A minibinder for the TLDc domain of interferon-induced protein 44

How does a small protein cover greasy side chains while accommodating the charges beside them? This site on the TLDc domain of chimpanzee interferon-induced protein 44 combines a helix bearing tryptophan, leucine and lysine with a loop bearing glutamate and threonine.

Target sequence: MAVTTRLTWLHEKILQNHFGGKRLSLLYKGSVHGFHNGVLLDRCCNQGPTLTVIYSEDHIIGAYAEEGYQERKYASIILFALQETKISEWKLGLYTPETLFCCDVAKYNSPTNFQIDGRNRKVIMDLKTMENLGLAQNCTISIQDYEVFRCE

Starting binder, 63 residues: SHTVDVSGLSRRKKRIFRKYVRMFFGAEVPEDDEALNYYSLERFSAESQGEVRQLAASVAALN

Structure prediction before any mutation:
């Protein structure tokens, strides 16, 4: 079954150019494969450099992992926000995929800067991260959909 | 003839279209909006012509 990205041609080219010029191959789309961390990790771990794109009503945001995701292993995460054609980015630091794709942030009350809660369809960011991405500080980022690409 | 119709793009979107034609294809574009409206693809390869059309559609879809 063919799964198509929600990225426009222009946005795809902007992201490719920004993150090393590699082609983007769709690995996972939440609306197709289910908003579940287990399914996401099954499809997306051990794929090399990986780009996550999150679609909200007001925003396109995401995360780039040059090392890719490996279970319980740290990767250097670069966050981005794409507004029209402009990318803002922020070096988040080291996250495991399990910490980045968290399914119940309130239970694990960790001082993390950025988390993707697929189950509850929310992105959780601290104020500093929102500011560095150029996002309005009163914004709750809901996930309309999200996609993960292999960068090859 | 090989043209792409960008007459429906706002002035702002025409500016964006010009930027990315230059950036992605290294091609000349008219600065005059009316001269841009039916932008000629004759100097592009067949593959690039398709990509310029996709660029135009992508720019039209921007908010």
């Amino acid at each position: 079954m063919a799964v198509t990205t929600r990225l426009t041609w222009l946005h795809e080219k902007i992201l490719q150019n920004h993150f090393g010029g590699k082609r983007l191959s769709l690995l996972y789309k939440g609306s197709v494969h289910g908003f579940h961390n287990g399914v996401l990790l099954d499809r997306c771990c051990n794929q090399g450099p990986t780009l996550t794109v999150i679609y909200s009503e007001d925003h396109i945001i995401g995360a780039y992992a040059e090392e890719g995701y490996q279970e319980r292993k740290y990767a250097s995460i670069i966050l981005f926000a794409l507004q029209e054609t402009k990318i803002s980015e922020w070096k988040l630091g080291l996250y495991t995929p399990e910490t980045l794709f968290c399914c119940d942030v309130a239970k694990y009350n960790s001082p993390t800067n950025f988390q993707i809660d697929g189950r509850n369809r929310k992105v959780i960011m601290d104020l500093k991260t929102m500011e560095n991405l150029g996002l309005a500080q009163n914004c709750t980022i809901s996930i309309q959909d999200y996609e993960v690409f292999r960068c090859e | 003839s090989h043209t792409v119709d960008v007459s429906g793009l706002s002035r702002r979107k025409k500016r964006i279209f010009r930027k990315y034609v230059r950036m992605f294809f290294g091609a000349e574009v008219p600065e005059d909006d009316e001269a841009l409206n039916y932008y000629s693809l004759e100097r592009f390869s067949a593959e690039s012509q398709g990509e310029v059309r996709q660029l135009a559609a992508s720019v039209a879809a921007l908010n």

All structures and outcomes here come from computation, not experiment.

At the start, the binder's first and third helices meet the target helix around Trp9 and Leu10, while binder Arg12 and Leu62 reach target Glu84. Each trial mutates the current lead, meaning the best binder so far, and its mutations carry forward only if they produce a new lead.

Q: Does methionine in place of Glu51 leave binding intact?

A: Yes, predicted binding is essentially untouched, and the starting design remains the lead. Both side chains lie against target Trp9 from the third helix, suggesting that this contact needs no negative charge.

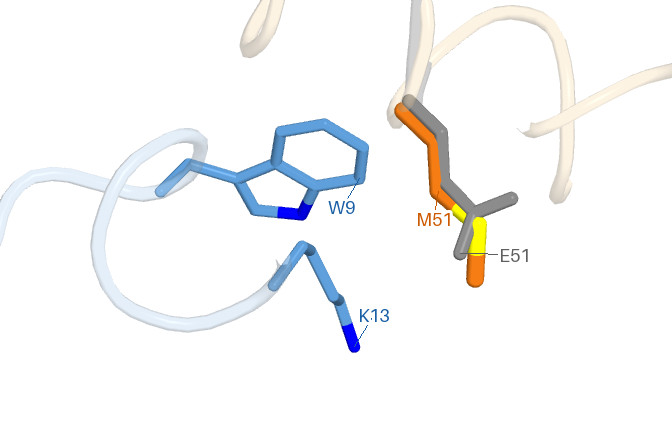
Methionine in place of Glu51 near target Trp9 and Lys13, with the old side chain gray, the new one orange and target residues blue. Each close-up shows one of several predicted models, with close polar atoms joined by dashes; the description keeps to bonds found in a majority of the models.

Q: What is the predicted effect on binding of tryptophan in place of Phe24?

A: Negligible. Phe24, on the first helix, touches target Trp9, Leu10 and Lys13, and the larger ring adds Ile14. Meanwhile, target Leu10 exchanges its contact with binder Leu55 for one with Leu62. The wider reach brings no clear benefit, so Phe24 stays.

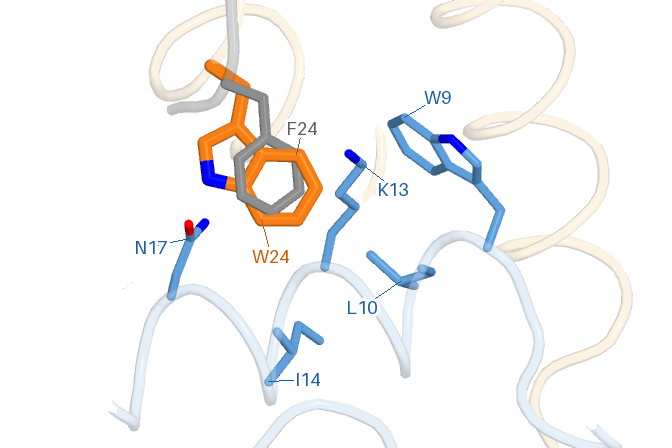
Tryptophan in place of Phe24, with target Trp9, Leu10, Lys13, Ile14 and Asn17.

Q: Does leucine in place of Arg18 leave binding better or worse?

A: Worse, by prediction. Arg18, on the first helix, has no lasting contact with the target, yet the mutant cannot be placed reliably. The contacts do not explain this loss.

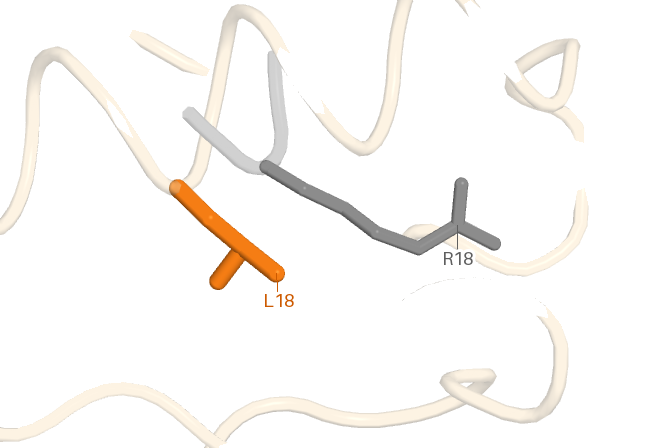
Leucine in place of Arg18, with no target residue close enough to draw.

Q: Is glutamine in place of Arg12, with isoleucine in place of Val59, an improvement or a regression?

A: A predicted regression. In the lead, first-helix Arg12 forms a salt bridge with target Glu84, and third-helix Val59 grazes target Leu10. The mutant has no dependable bound arrangement. Losing the charge pair or crowding the third helix could be responsible, but neither mutation is tested alone.

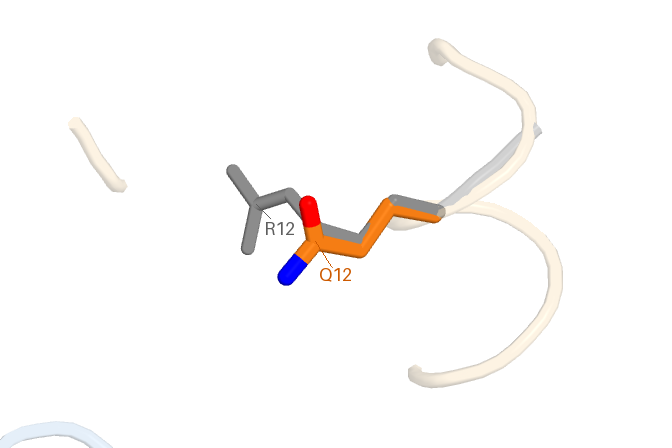
Glutamine in place of Arg12, with the old binder laid onto the new pose and no target residue near enough to draw.

Q: Does phenylalanine in place of Tyr39 make the binder less effective?

A: No, it is predicted to be equally effective, and the lead stands. Neither ring engages the target from this position on the second strand, so the hydroxyl appears dispensable.

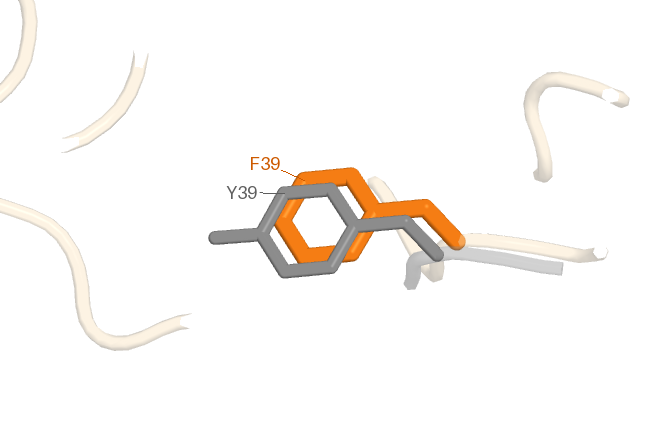
Phenylalanine in place of Tyr39, with no target residue within drawing range.

Q: With tyrosine in place of both Glu51 and Leu62, how well does the binder bind?

A: Far less well, the prediction says. In the lead, Glu51 rests against target Trp9, and Leu62, in the terminal loop, against target Glu84. With two bulky rings introduced, the binder's placement becomes uncertain. This pair alone cannot apportion the damage.

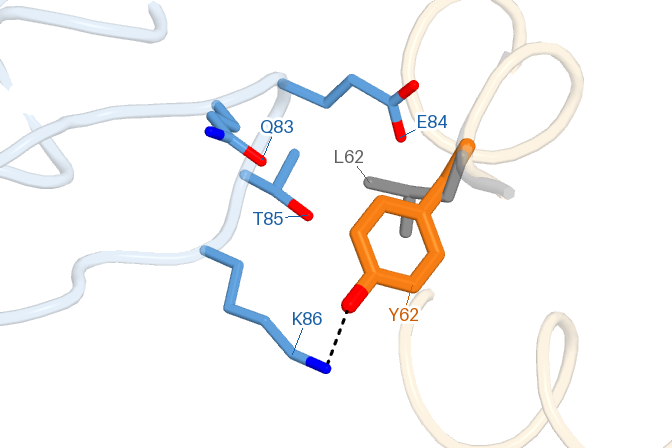
Tyrosine in place of Leu62 near target Gln83, Glu84, Thr85 and Lys86, with the old binder laid onto the new pose.

Q: Does tyrosine in place of Glu51, by itself, leave binding intact?

A: No, it severely impairs predicted binding. The contact with target Trp9 again gives way to an uncertain placement, so this mutation is enough for a large loss. Since methionine is tolerated, the position may suit a flexible chain better than a broad, rigid ring.

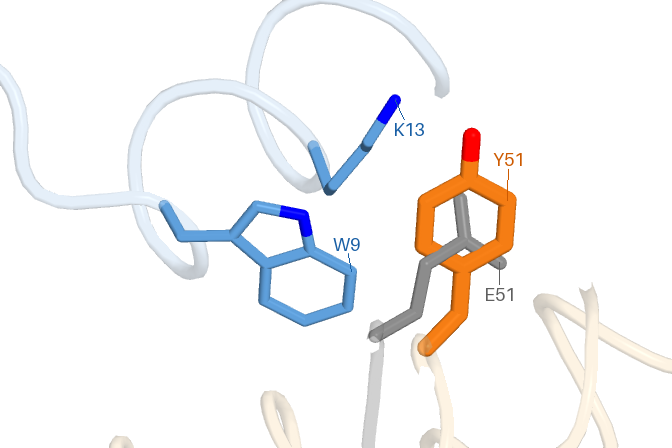
Tyrosine in place of Glu51, with target Trp9 and Lys13.

Q: What is the predicted consequence of glutamate in place of Gln54?

A: Improvement. On the third helix, Gln54 both lies against target Trp9 and hydrogen-bonds to it. Glutamate, similar in shape but negatively charged, keeps only the packing, so the contacts do not account for the gain. This variant becomes the current lead.

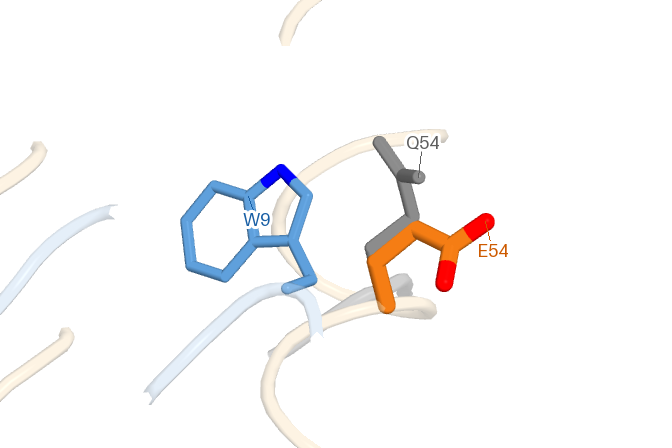
Glutamate in place of Gln54, with target Trp9.

Q: Do aspartate in place of Glu31 and lysine in place of Leu36 leave binding better or worse?

A: Worse, as modelled. Position 31 lies in a loop and position 36 in the second helix, and neither holds a contact with the target before or after. Any effect is presumably indirect, perhaps through the binder's own fold.

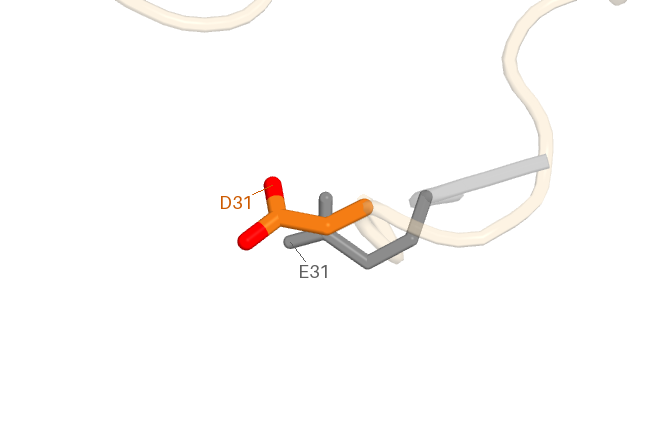
Aspartate in place of Glu31, with no target residue close enough to show.

Q: Is aspartate in place of Glu31, on its own, an improvement or a regression?

A: Neither; it is predicted to perform on par, and Glu31 stays. Neither acid engages the target. This points to lysine at position 36, alone or in combination, as the source of the preceding loss.

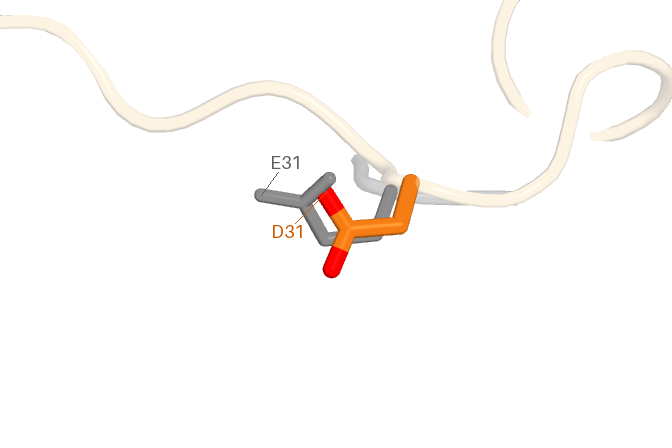
Aspartate in place of Glu31, with no target residue in drawing range.

Q: Does histidine in place of Arg12 make the binder less effective?

A: No, it is predicted to be more effective. The salt bridge to target Glu84 becomes a hydrogen bond plus packing, and binder Leu62 gains contact with target His11. A compact polar ring may fit this loop more snugly than a long, mobile arginine. His12 joins Glu54 in the current lead.

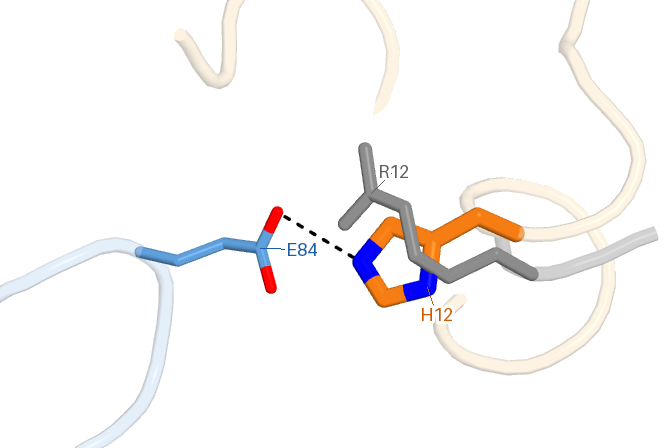
Histidine in place of Arg12, with target Glu84.

Q: With serine in place of Tyr20 and valine in place of Phe25, how well does the binder bind?

A: About as well as before, by prediction, so the lead is unchanged. On the first helix, Tyr20 covers target Leu10, Ile14 and Thr85, whereas serine only brushes Leu10. Position 25 skims target Trp9 either way. Binder Ile16 loses target Glu84, but binder Phe24 gains target Ile14 and Asn17, which may compensate.

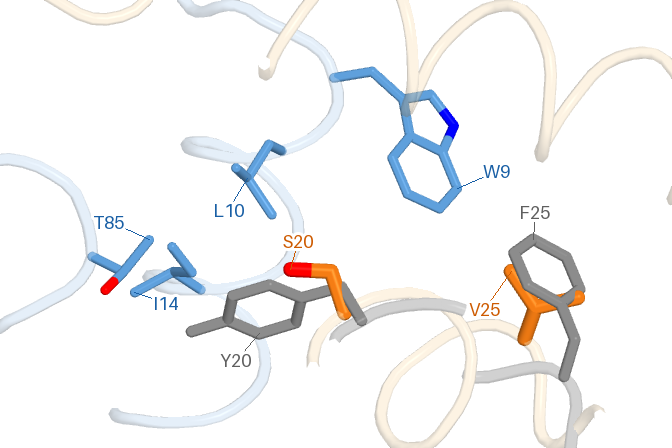
Serine in place of Tyr20 and valine in place of Phe25, with target Trp9, Leu10, Ile14 and Thr85.

Q: Do lysine in place of Met23 and aspartate in place of Asn37 leave binding intact?

A: Yes, and they improve predicted binding. Met23, on the first helix, makes no lasting target contact, while lysine just reaches target Asn17. Position 37, on the second helix, stays out of contact. So faint a touch explains little, and neither mutation can take sole credit. Both enter the current lead.

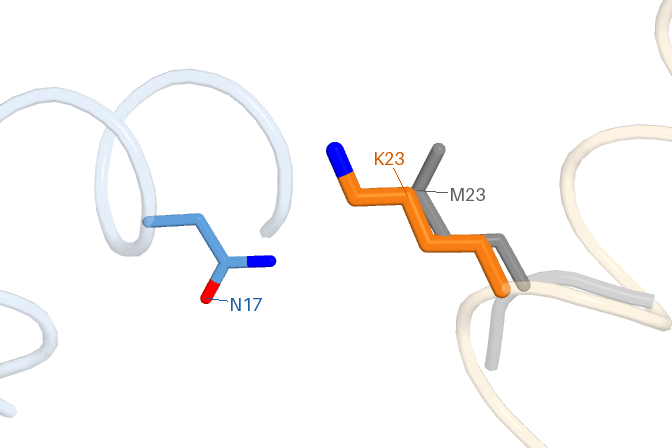
Lysine in place of Met23, with target Asn17.

Q: What is the predicted consequence of glutamine in place of Glu54?

A: None. Both side chains lie against target Trp9, and glutamine's original hydrogen bond does not return. Glu54 stays, although its earlier advantage may depend on the surrounding sequence.

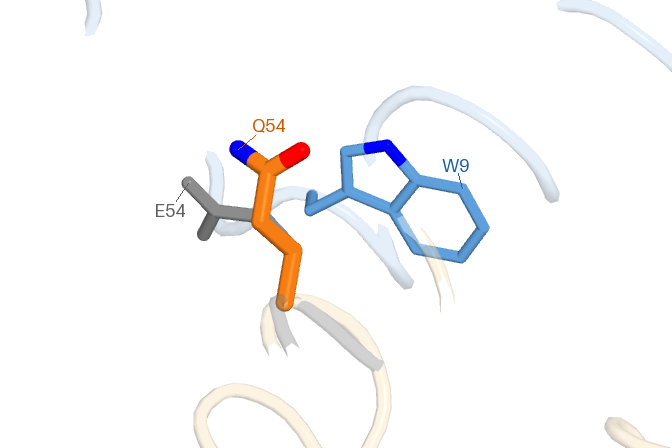
Glutamine in place of Glu54, with target Trp9.

Q: Does proline in place of Phe24 leave binding better or worse?

A: Far worse, as computed. The ring's contacts with target Trp9 and Lys13 disappear, and binder Ile16 loses target Glu84. Proline also lacks the backbone hydrogen that a helix uses for bonding, so distortion may compound the loss of a surface that phenylalanine and tryptophan both supply.

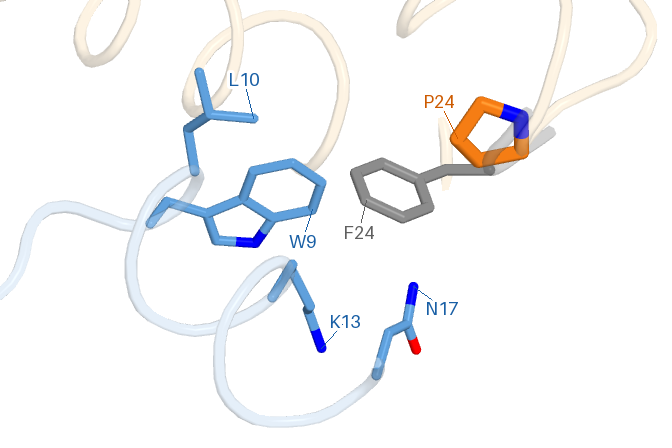
Proline in place of Phe24, with target Trp9, Leu10, Lys13 and Asn17.

Q: Is leucine in place of Ile16, with glutamine in place of Ser58, an improvement or a regression?

A: A large predicted regression. In the lead, first-helix Ile16 meets target Glu84 and Thr85, while third-helix Ser58 nestles against target Leu10 and hydrogen-bonds to the backbone of Trp9 and Leu10. The mutant finds no reliable position. Glutamine may be too long for that close approach, though leucine's share is unknown.

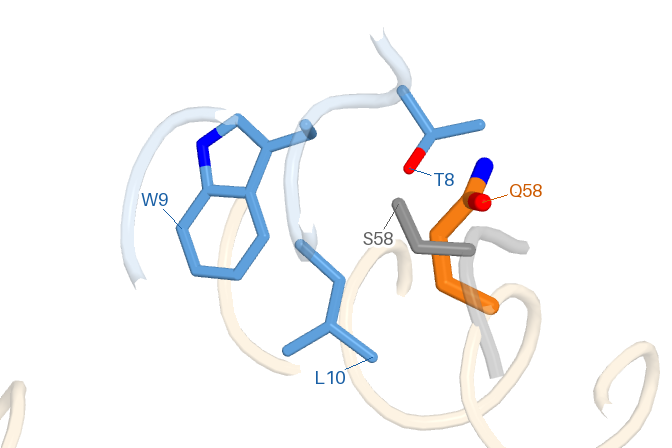
Glutamine in place of Ser58, with target Thr8, Trp9 and Leu10.

Q: Do asparagine in place of His12 and leucine in place of Glu51 make the binder less effective?

A: Yes, far less effective in the prediction. Asparagine keeps the hydrogen bond to target Glu84 but loses histidine's packing, and leucine still touches target Trp9. The missing ring or the branched leucine could matter, but their effects are not separated.

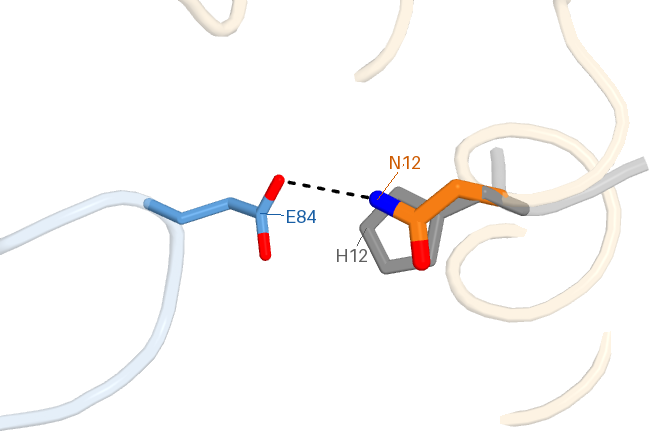
Asparagine in place of His12, with target Glu84.

Q: With glutamine in place of Leu62, how well does the binder bind?

A: It is expected to bind far less well. Leucine sits against target His11 and Glu84, while glutamine trades that packing for a hydrogen bond to the Glu84 backbone. A bond that water could also supply may be poor compensation for lost nonpolar contact.

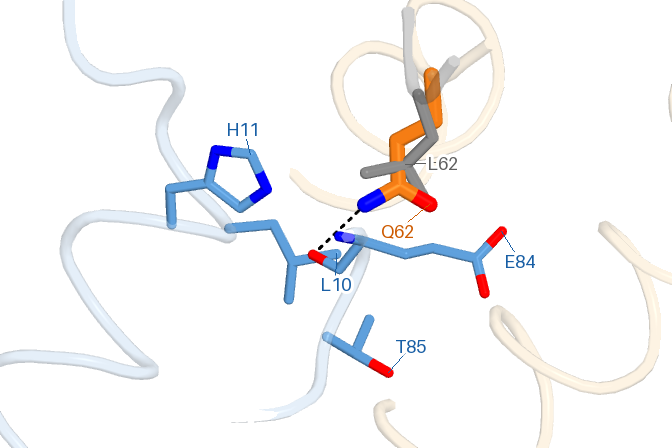
Glutamine in place of Leu62, with target Leu10, His11, Glu84 and Thr85.

Q: Does phenylalanine in place of Leu62 leave binding intact?

A: No, it impairs predicted binding. The ring keeps target His11 and Glu84 and adds Leu10 and Thr85, while binder Asn63 gains a hydrogen bond to target Asp58. However, binder Ile16 loses target Glu84, and binder Tyr20 loses target Ile14. The extra bulk may unseat the first helix.

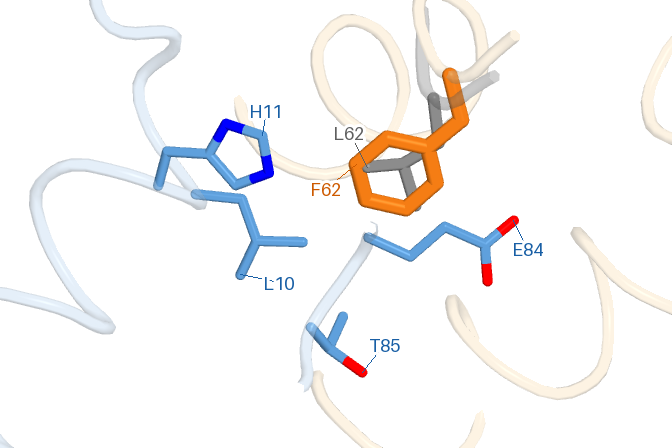
Phenylalanine in place of Leu62, with target Leu10, His11, Glu84 and Thr85.

The best design carries histidine in place of Arg12, lysine in place of Met23, aspartate in place of Asn37 and glutamate in place of Gln54. Its predicted binding is far better than the starting design's, and its interface is modelled with confidence.

Final sequence: SHTVDVSGLSRHKKRIFRKYVRKFFGAEVPEDDEALDYYSLERFSAESQGEVRELAASVAALN

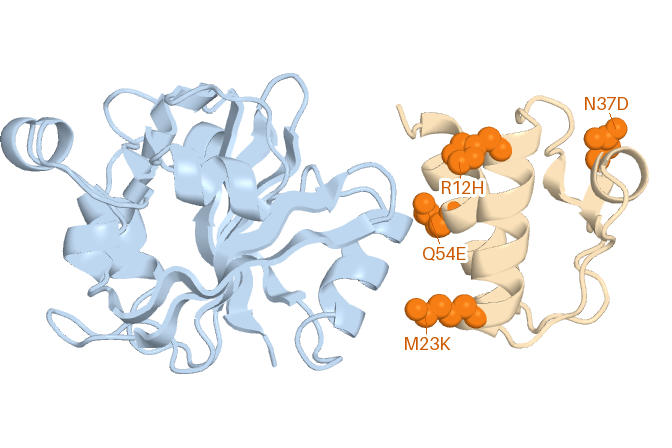
The whole final complex, with the target pale blue, the binder pale orange and side chains that differ from the start as orange spheres.

Around target Glu84, the predictions favor histidine at binder position 12, combining a hydrogen bond with packing, and a medium-sized nonpolar side chain, leucine, at 62. Around target Trp9 and Leu10, they favor an aromatic ring at binder position 24 and a flexible, unbranched chain such as glutamate or methionine at 51, with glutamate or glutamine at 54. They also support keeping binder Ile16 together with the small, backbone-bonding Ser58, and Lys23 together with Asp37. Binder Leu55 contributes packing but is untested, while Tyr20 and Phe25 can shrink together at little predicted cost.

The predictions disfavor proline at binder position 24, tyrosine at 51, and glutamine or phenylalanine at 62. Away from the interface, they disfavor leucine at 18 and probably lysine at 36. At this site, a side chain's fit appears to matter more than how many target residues it touches.